Designing a nanobody against a YigF family protein

The target was a YigF family translation initiation factor from Alphaproteobacteria: MTRAKVPVNNSWGEAIGYSRAIRAGNIIIVSGTTATGPDGSLHPGDAEGQTIEILDRIGAVLRELDASIDDVVETRIFLRNMSDWEAVGKAHGAVFDKIRPSTTMVQAGALIDDSLLVEIAATAILAD

The starting binder was a nanobody of 122 residues: QVQLVESGGGSVQPGESLRLSCQASGRTFSLLVMAWYRQAPGKQRELVARISIAGTPEYGDSAWGRFTISRDNTRNTVYLQMTSLNVEDTAVYYCNGIDNFARKSDANYEYWGRGTQVTVSS

Predicted complex (target, then binder):
Amino acid sequence: MTRAKVPVNNSWGEAIGYSRAIRAGNIIIVSGTTATGPDGSLHPGDAEGQTIEILDRIGAVLRELDASIDDVVETRIFLRNMSDWEAVGKAHGAVFDKIRPSTTMVQAGALIDDSLLVEIAATAILAD
Amino acid sequence: QVQLVESGGGSVQPGESLRLSCQASGRTFSLLVMAWYRQAPGKQRELVARISIAGTPEYGDSAWGRFTISRDNTRNTVYLQMTSLNVEDTAVYYCNGIDNFARKSDANYEYWGRGTQVTVSS
Repeated sequence: MTRAKVPVNNSWGEAIGYSRAIRAGNIIIVSGTTATGPDGSLHPGDAEGQTIEILDRIGAVLRELDASIDDVVETRIFLRNMSDWEAVGKAHGAVFDKIRPSTTMVQAGALIDDSLLVEIAATAILAD
Repeated sequence: QVQLVESGGGSVQPGESLRLSCQASGRTFSLLVMAWYRQAPGKQRELVARISIAGTPEYGDSAWGRFTISRDNTRNTVYLQMTSLNVEDTAVYYCNGIDNFARKSDANYEYWGRGTQVTVSS
């Protein structure tokens, strides 16, 4: 069975050997997404802003795979600092208030770059 | 619902500059990915520049090094600063917005302006 893949768009992703997202049948798995820009994070010091950027990127990838934010059933949120939970939760809620996916939010020991405050992975399941 | 209105087009001589503006109305501008496209007579519409919601620009081949895209979320406006214009830049320039948060129930996720004419002639 052939799977649809969205390739990574950075040199880090090419070296690690992973996909930006994979669709297998009615299931889409979106890899951990950050607000990475050309020189570290977009919205440095701004966890709310980084979260909005991340969710925009997830929405775009889902659209490439013929899905939308409506199809998201799970988000996993990794924080650099747990003190950012409220800002990140606010941004997540603004996007998902009607969709209400299953959500995990935890503090990570590190993210790949010091300027990144938030990373989010998502799972979508398309209705038949 | 989003409406996009371009302005700032006109006729200029080669080597001159123009600044295009696109005013958005309706839904939250700050959550749209904004872009400029252009279409010359007899050619396909092509990407000139795109700017993410965070303000990160991306440029098409024709714009590289000469054009700058920017956004002002307080004025719901995206700009295209064009410098060193030449005859090949003559086209209708279109503002574009994409809502990657659009639900399946939403009528549209992509919005286009009516376009503004840029003419470069000596």

Residues are numbered sequentially along each chain, not by an antibody scheme. Every structure and binding outcome here was computed, and none was measured.

The site was mostly helical. From the nanobody's CDR3 loop, N100 hydrogen-bonded to target D56 and R63, while F101 lay against target L55, D56 and V95. Binder R103 and K104 formed salt bridges with target D70 and D71, respectively, and binder Y109 rested on target R63. From CDR2, I53 met target I52 and D56, while A54 and T56 leaned on the target loop around L42.

The first mutant combined V33T, D99S and N108D. It behaved in the predictions as a severely compromised binder relative to the parent, meaning the best design so far. V33 in CDR1 had only grazed target D56, and the two CDR3 residues had no regular contact. The mutant could not be placed reliably, leaving the cause unclear.

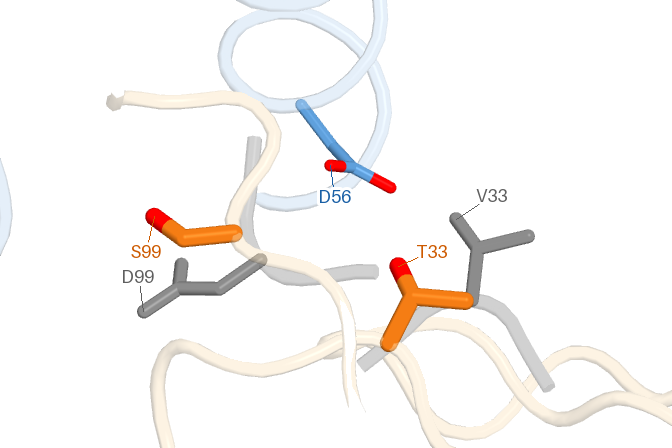
V33T and D99S with target D56, showing old side chains in gray, new ones in orange and the target in blue. The close-ups each come from a single predicted structure, whose polar contacts are dashed; only those that persist from model to model count as bonds in the text.

Computed scoring of L31R, N100Q and D106E placed the mutant below the parent. Binder L31 had brushed target I52, and binder D106 had no steady partner. Glutamine's extra carbon may have misaligned the hydrogen bonds from position 100 to target D56 and R63, but with three mutations and no dependable pose, that is conjecture.

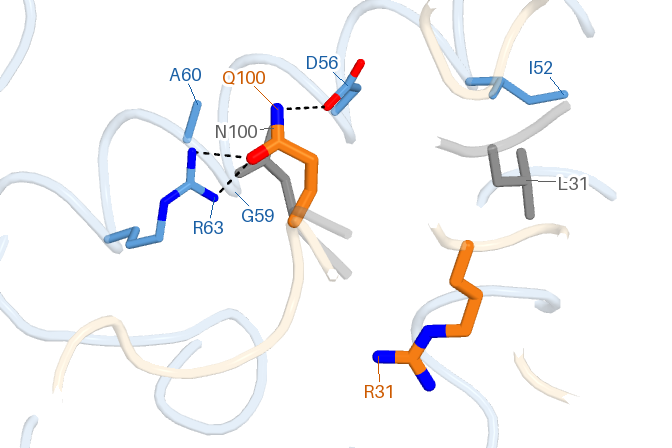
N100Q and L31R with target I52, D56, G59, A60 and R63.

T28S, T56Y and A107P, when placed in the parent, shifted predicted binding favorably. In CDR2, threonine had touched target L42, and tyrosine reached target P38 as well. Aromatic rings pack well against proline, making this a plausible source of the gain, though the other two mutations, which made no lasting contact, may have contributed. All three were carried forward.

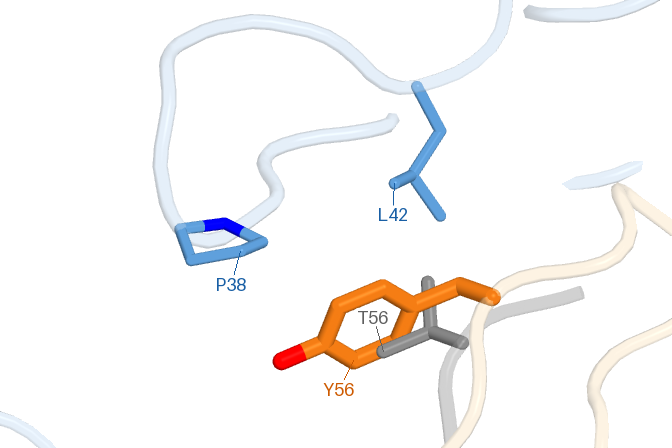
T56Y with target P38 and L42.

N108D alone was modelled as a much poorer binder. Neither asparagine nor aspartate at this CDR3 position engaged the target consistently, so the contacts do not explain why adding a negative charge cost so much.

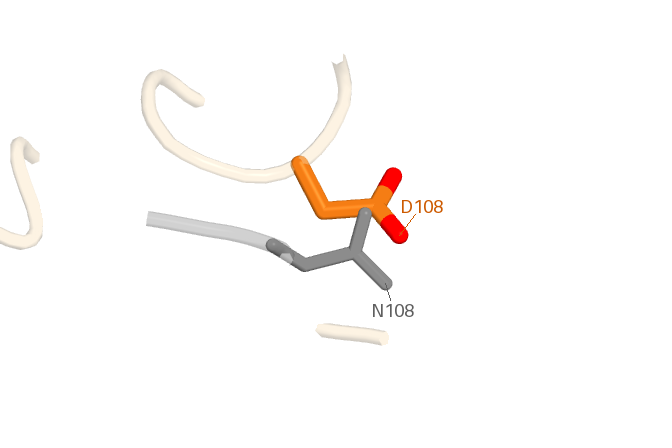
N108D, with no target residue close enough to draw.

D99S alone scored far below the parent in the predictions. The aspartate had no stable target contact, yet without it the complex became uncertain. It may help shape CDR3 for its neighbors N100 and F101. Either this mutation or N108D could have accounted for the first mutant's decline.

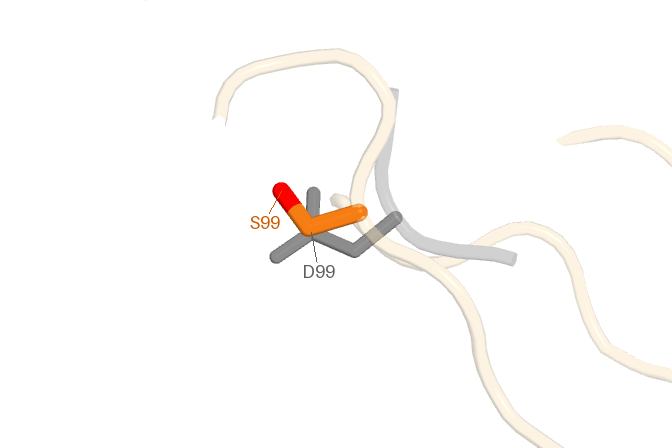
D99S, with no target residue in drawing range.

Putting I98M into the parent shifted expected binding sharply for the worse. Methionine lost isoleucine's light touch on target R63, and binder R103 came away from target I99. New backbone hydrogen bonds, from binder A54 to target H43 and binder D99 to target R63, did not compensate. The branched isoleucine may brace the base of CDR3.

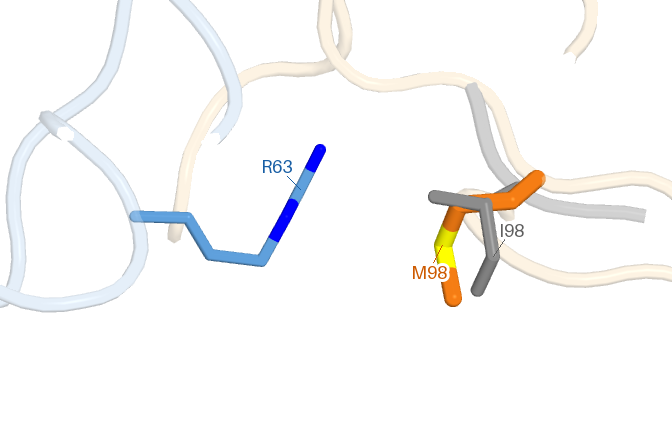
I98M with target R63.

The mutant carrying S52T, Y56T and N100Q behaved as a badly weakened binder in the model. Binder S52 had skimmed target L42 and E53, Y56T removed the ring that reached target P38, and N100Q again lengthened a hydrogen-bonding side chain. No trustworthy pose emerged to help separate their effects.

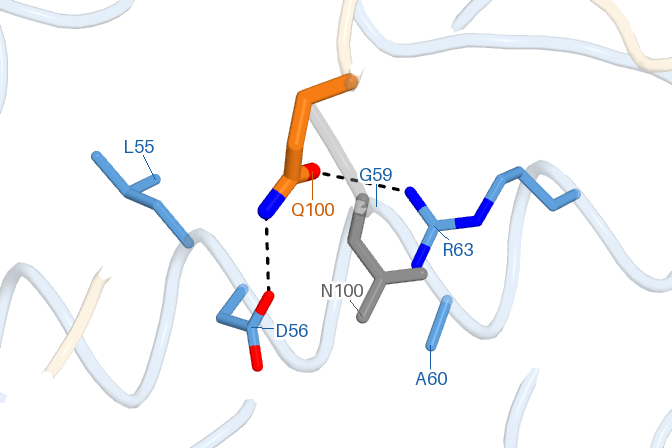
N100Q with target L55, D56, G59, A60 and R63.

Scoring of L31M put its predicted binding above the parent's. Where leucine in CDR1 had hardly reached target I52, methionine packed against it, and binder A54 gained a backbone hydrogen bond to target H43. The longer, more flexible side chain probably fitted this hydrophobic spot more easily. This mutant became the parent.

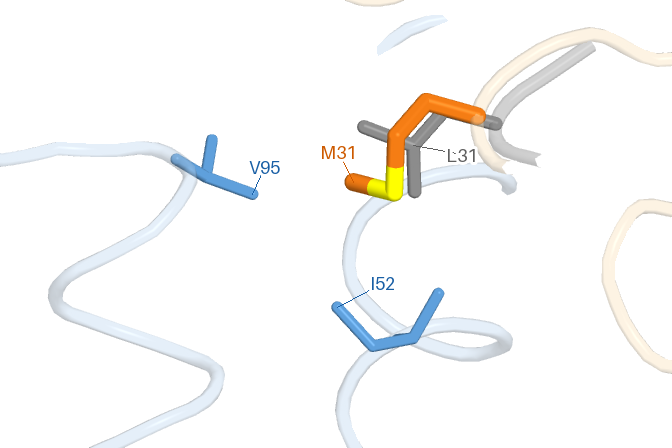
L31M with target I52 and V95.

S52T, Y56T and N100Q, repeated in this new parent, again made computed binding far worse. The parent's packing on target P38 and hydrogen bonds to target D56 and R63 gave way to an unresolved pose. Methionine at binder position 31 evidently could not rescue the combination.

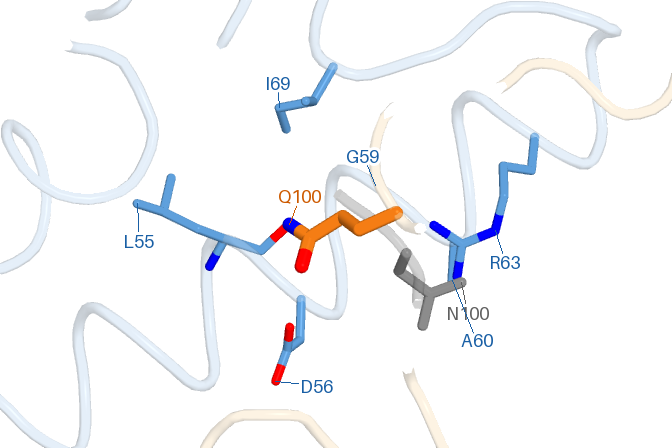
N100Q with target L55, D56, G59, A60, R63 and I69.

D99E came out as a greatly impaired binder in the prediction. Aspartate made only glancing contact with target R63 in this parent, and the mutant had no convincing placement. Since serine removed the charge and glutamate kept it, the position seems to need aspartate's particular geometry, with charge alone being insufficient.

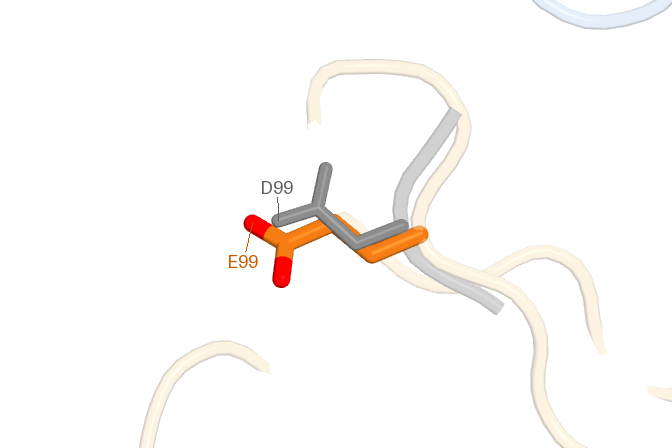
D99E, with no target residue near enough to show.

Together, V33Y, I53H and R103Q ranked far below the parent in modelled binding. They added bulk near target D56, put a polar ring where isoleucine had met target I52, and removed the charge paired with target D70. Any of these could have hurt, and the pose was too uncertain to say which.

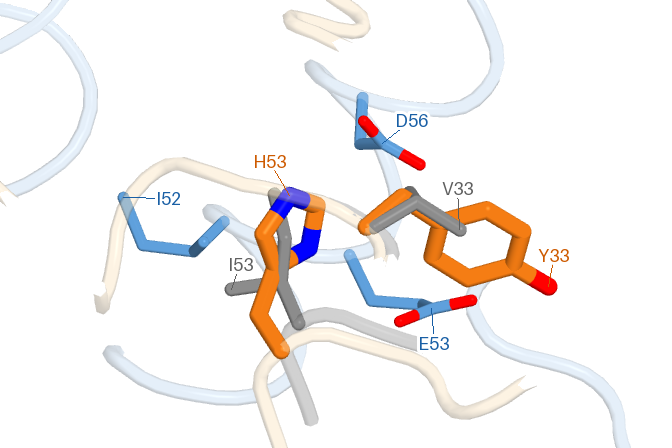
I53H and V33Y laid onto the parent's pose, with target I52, E53 and D56.

I53L left predicted binding about where it was. Leucine lay against target I52 and D56 just as isoleucine had, suggesting that this CDR2 position accepts a differently branched hydrophobic residue of the same size. The parent kept isoleucine.

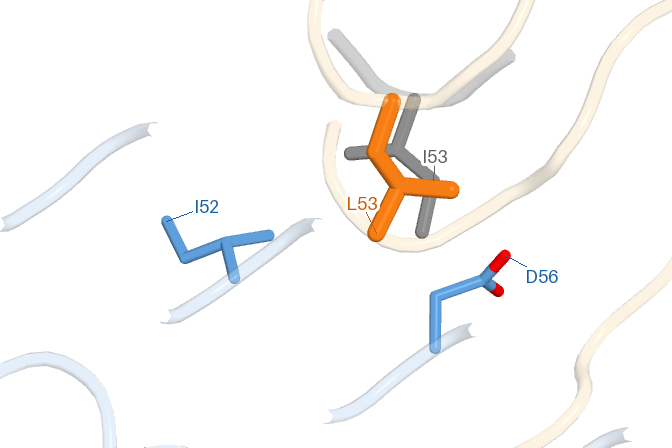
I53L with target I52 and D56.

With N100Y, F101L and R103I, the nanobody was computed to be a far poorer binder. These CDR3 positions had supplied hydrogen bonds to target D56 and R63, a ring against target L55, I69 and V95, and the salt bridge to target D70. Changing them together left no credible pose, probably because so much of the interface was disturbed.

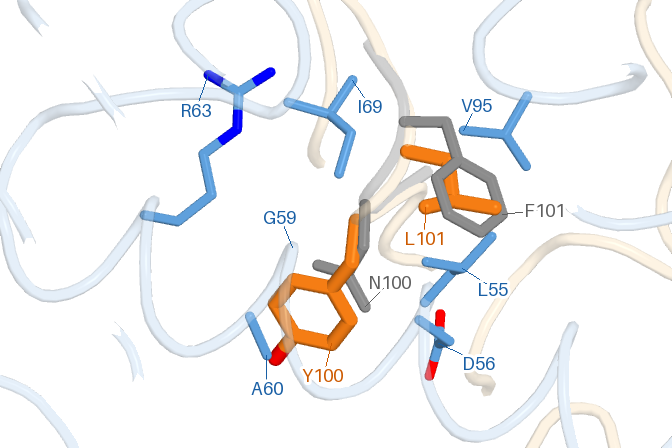
N100Y and F101L with target L55, D56, R63, I69 and V95.

The predictions placed A54F far below the parent. Alanine had sat against target H43 and E53, with a backbone hydrogen bond to H43. Phenylalanine touched target H43, G49 and I52 but lost that bond, and binder M31 lost its packing on target I52. The ring appears too large to fit without displacing its neighbors.

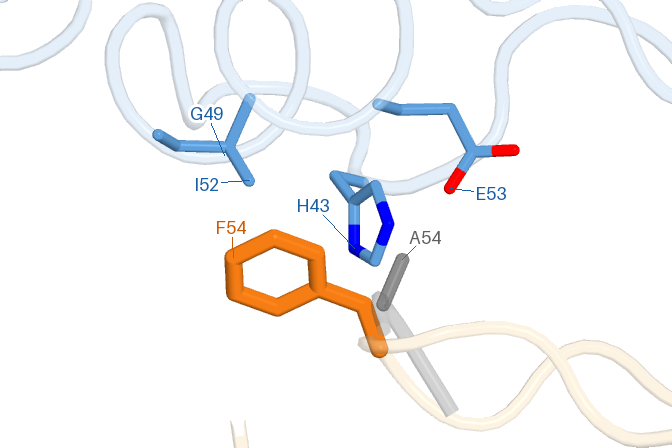
A54F with target H43, G49, I52 and E53.

F101I, on its own, caused a large unfavorable shift in modelled binding. Phenylalanine had spanned target L55, D56, I69 and V95, whereas the mutant found no reliable position. Isoleucine is also hydrophobic, so this patch likely needs the reach or flat shape of the ring.

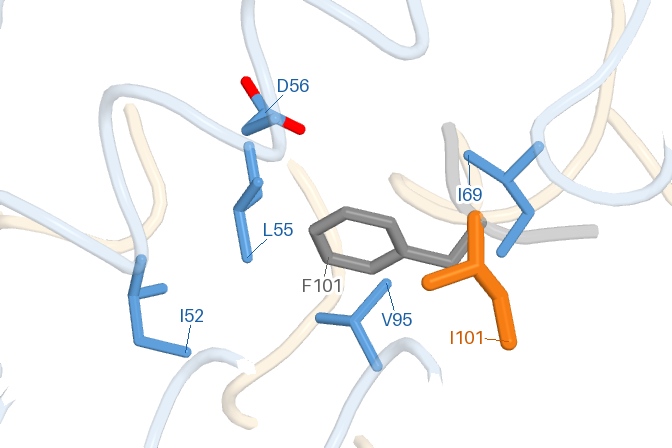
F101I laid onto the parent's pose, with target I52, L55, D56, I69 and V95.

S52K behaved as a greatly improved binder in the predictions. Serine in CDR2 had scarcely reached target E53, while the long, positive lysine formed a salt bridge with it. That pairing apparently outweighed the nearby like charge of target R57, along with the loss of binder M31's packing on target I52, binder Y56's on target P38, and binder A54's hydrogen bond to target H43. The mutation was kept.

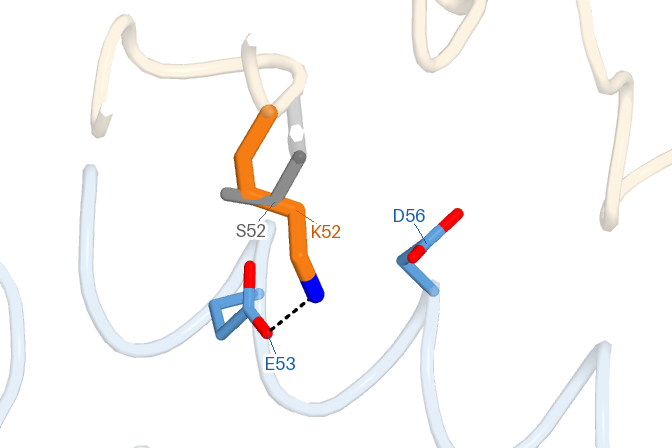
S52K with target E53 and D56.

Computed scoring of F101M, R103V and S105N put the mutant far below this parent. Methionine held on to target L55, D56 and V95 but missed I69. Valine still touched target D70, without the salt bridge or the packing on target I69 and I99, and asparagine lost serine's faint contact with D70. Binder K104 gained a backbone hydrogen bond to target S68 and binder K52 was no longer close to target R57, but the losses in CDR3 presumably mattered more.

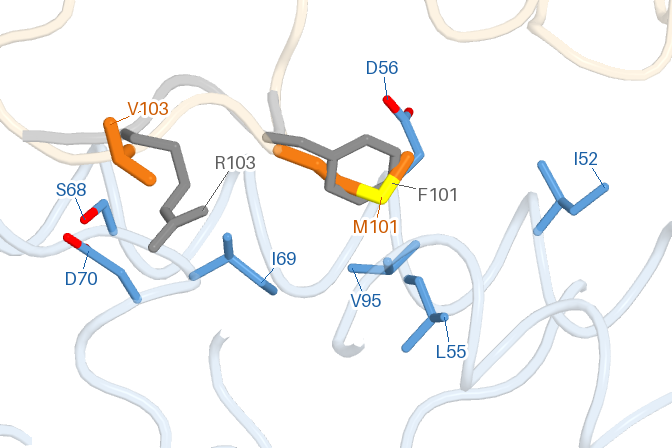
F101M and R103V with target L55, D56, S68, I69, D70 and V95.

Introducing Y56A, A102P and R103M lowered expected binding steeply. The mutations removed the ring on target L42 and the charge facing target D70, and put a rigid proline where alanine had grazed target S68. With no well-defined complex, the damage could not be assigned to any one of them.

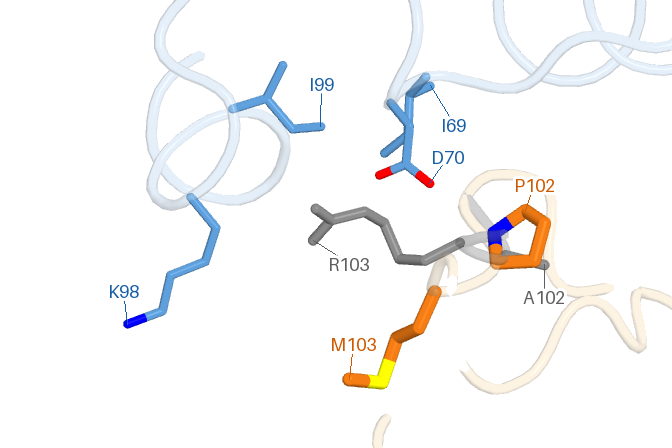
R103M and A102P laid onto the parent's pose, with target I69, D70, K98 and I99.

The best design carried T28S, L31M, S52K, T56Y and A107P. It was predicted to bind far better than the start, with a confidently modelled interface.

Its sequence was: QVQLVESGGGSVQPGESLRLSCQASGRSFSMLVMAWYRQAPGKQRELVARIKIAGYPEYGDSAWGRFTISRDNTRNTVYLQMTSLNVEDTAVYYCNGIDNFARKSDPNYEYWGRGTQVTVSS

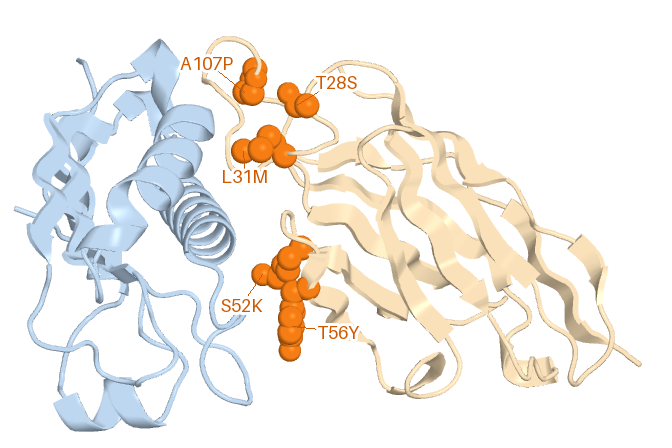
The whole final complex, with the target in pale blue, the binder in pale orange and side chains that differ from the start as orange spheres.

Against this target, the predictions favor a CDR3 with aromatic F101 on the hydrophobic patch of target L55, I69 and V95. Around it, the best design kept the short amide of N100 for target D56 and R63, positive R103 and K104 for target D70 and D71, and the ring of Y109 on target R63. Of these binder residues, only F101 was mutated alone. Every mutant that altered N100 or R103 fared worse but carried other mutations, and K104 and Y109 were never varied.

In CDR2, they favor lysine at 52 to pair with target E53, isoleucine or leucine at 53, a small residue at 54 and probably tyrosine at 56. Methionine at 31 in CDR1 also helped, although its packing did not persist. They argue against a bulky ring at binder position 54, and against even the mild substitutions tried at binder I98, D99 and N108, which had little or no contact with the target yet mattered greatly to predicted binding.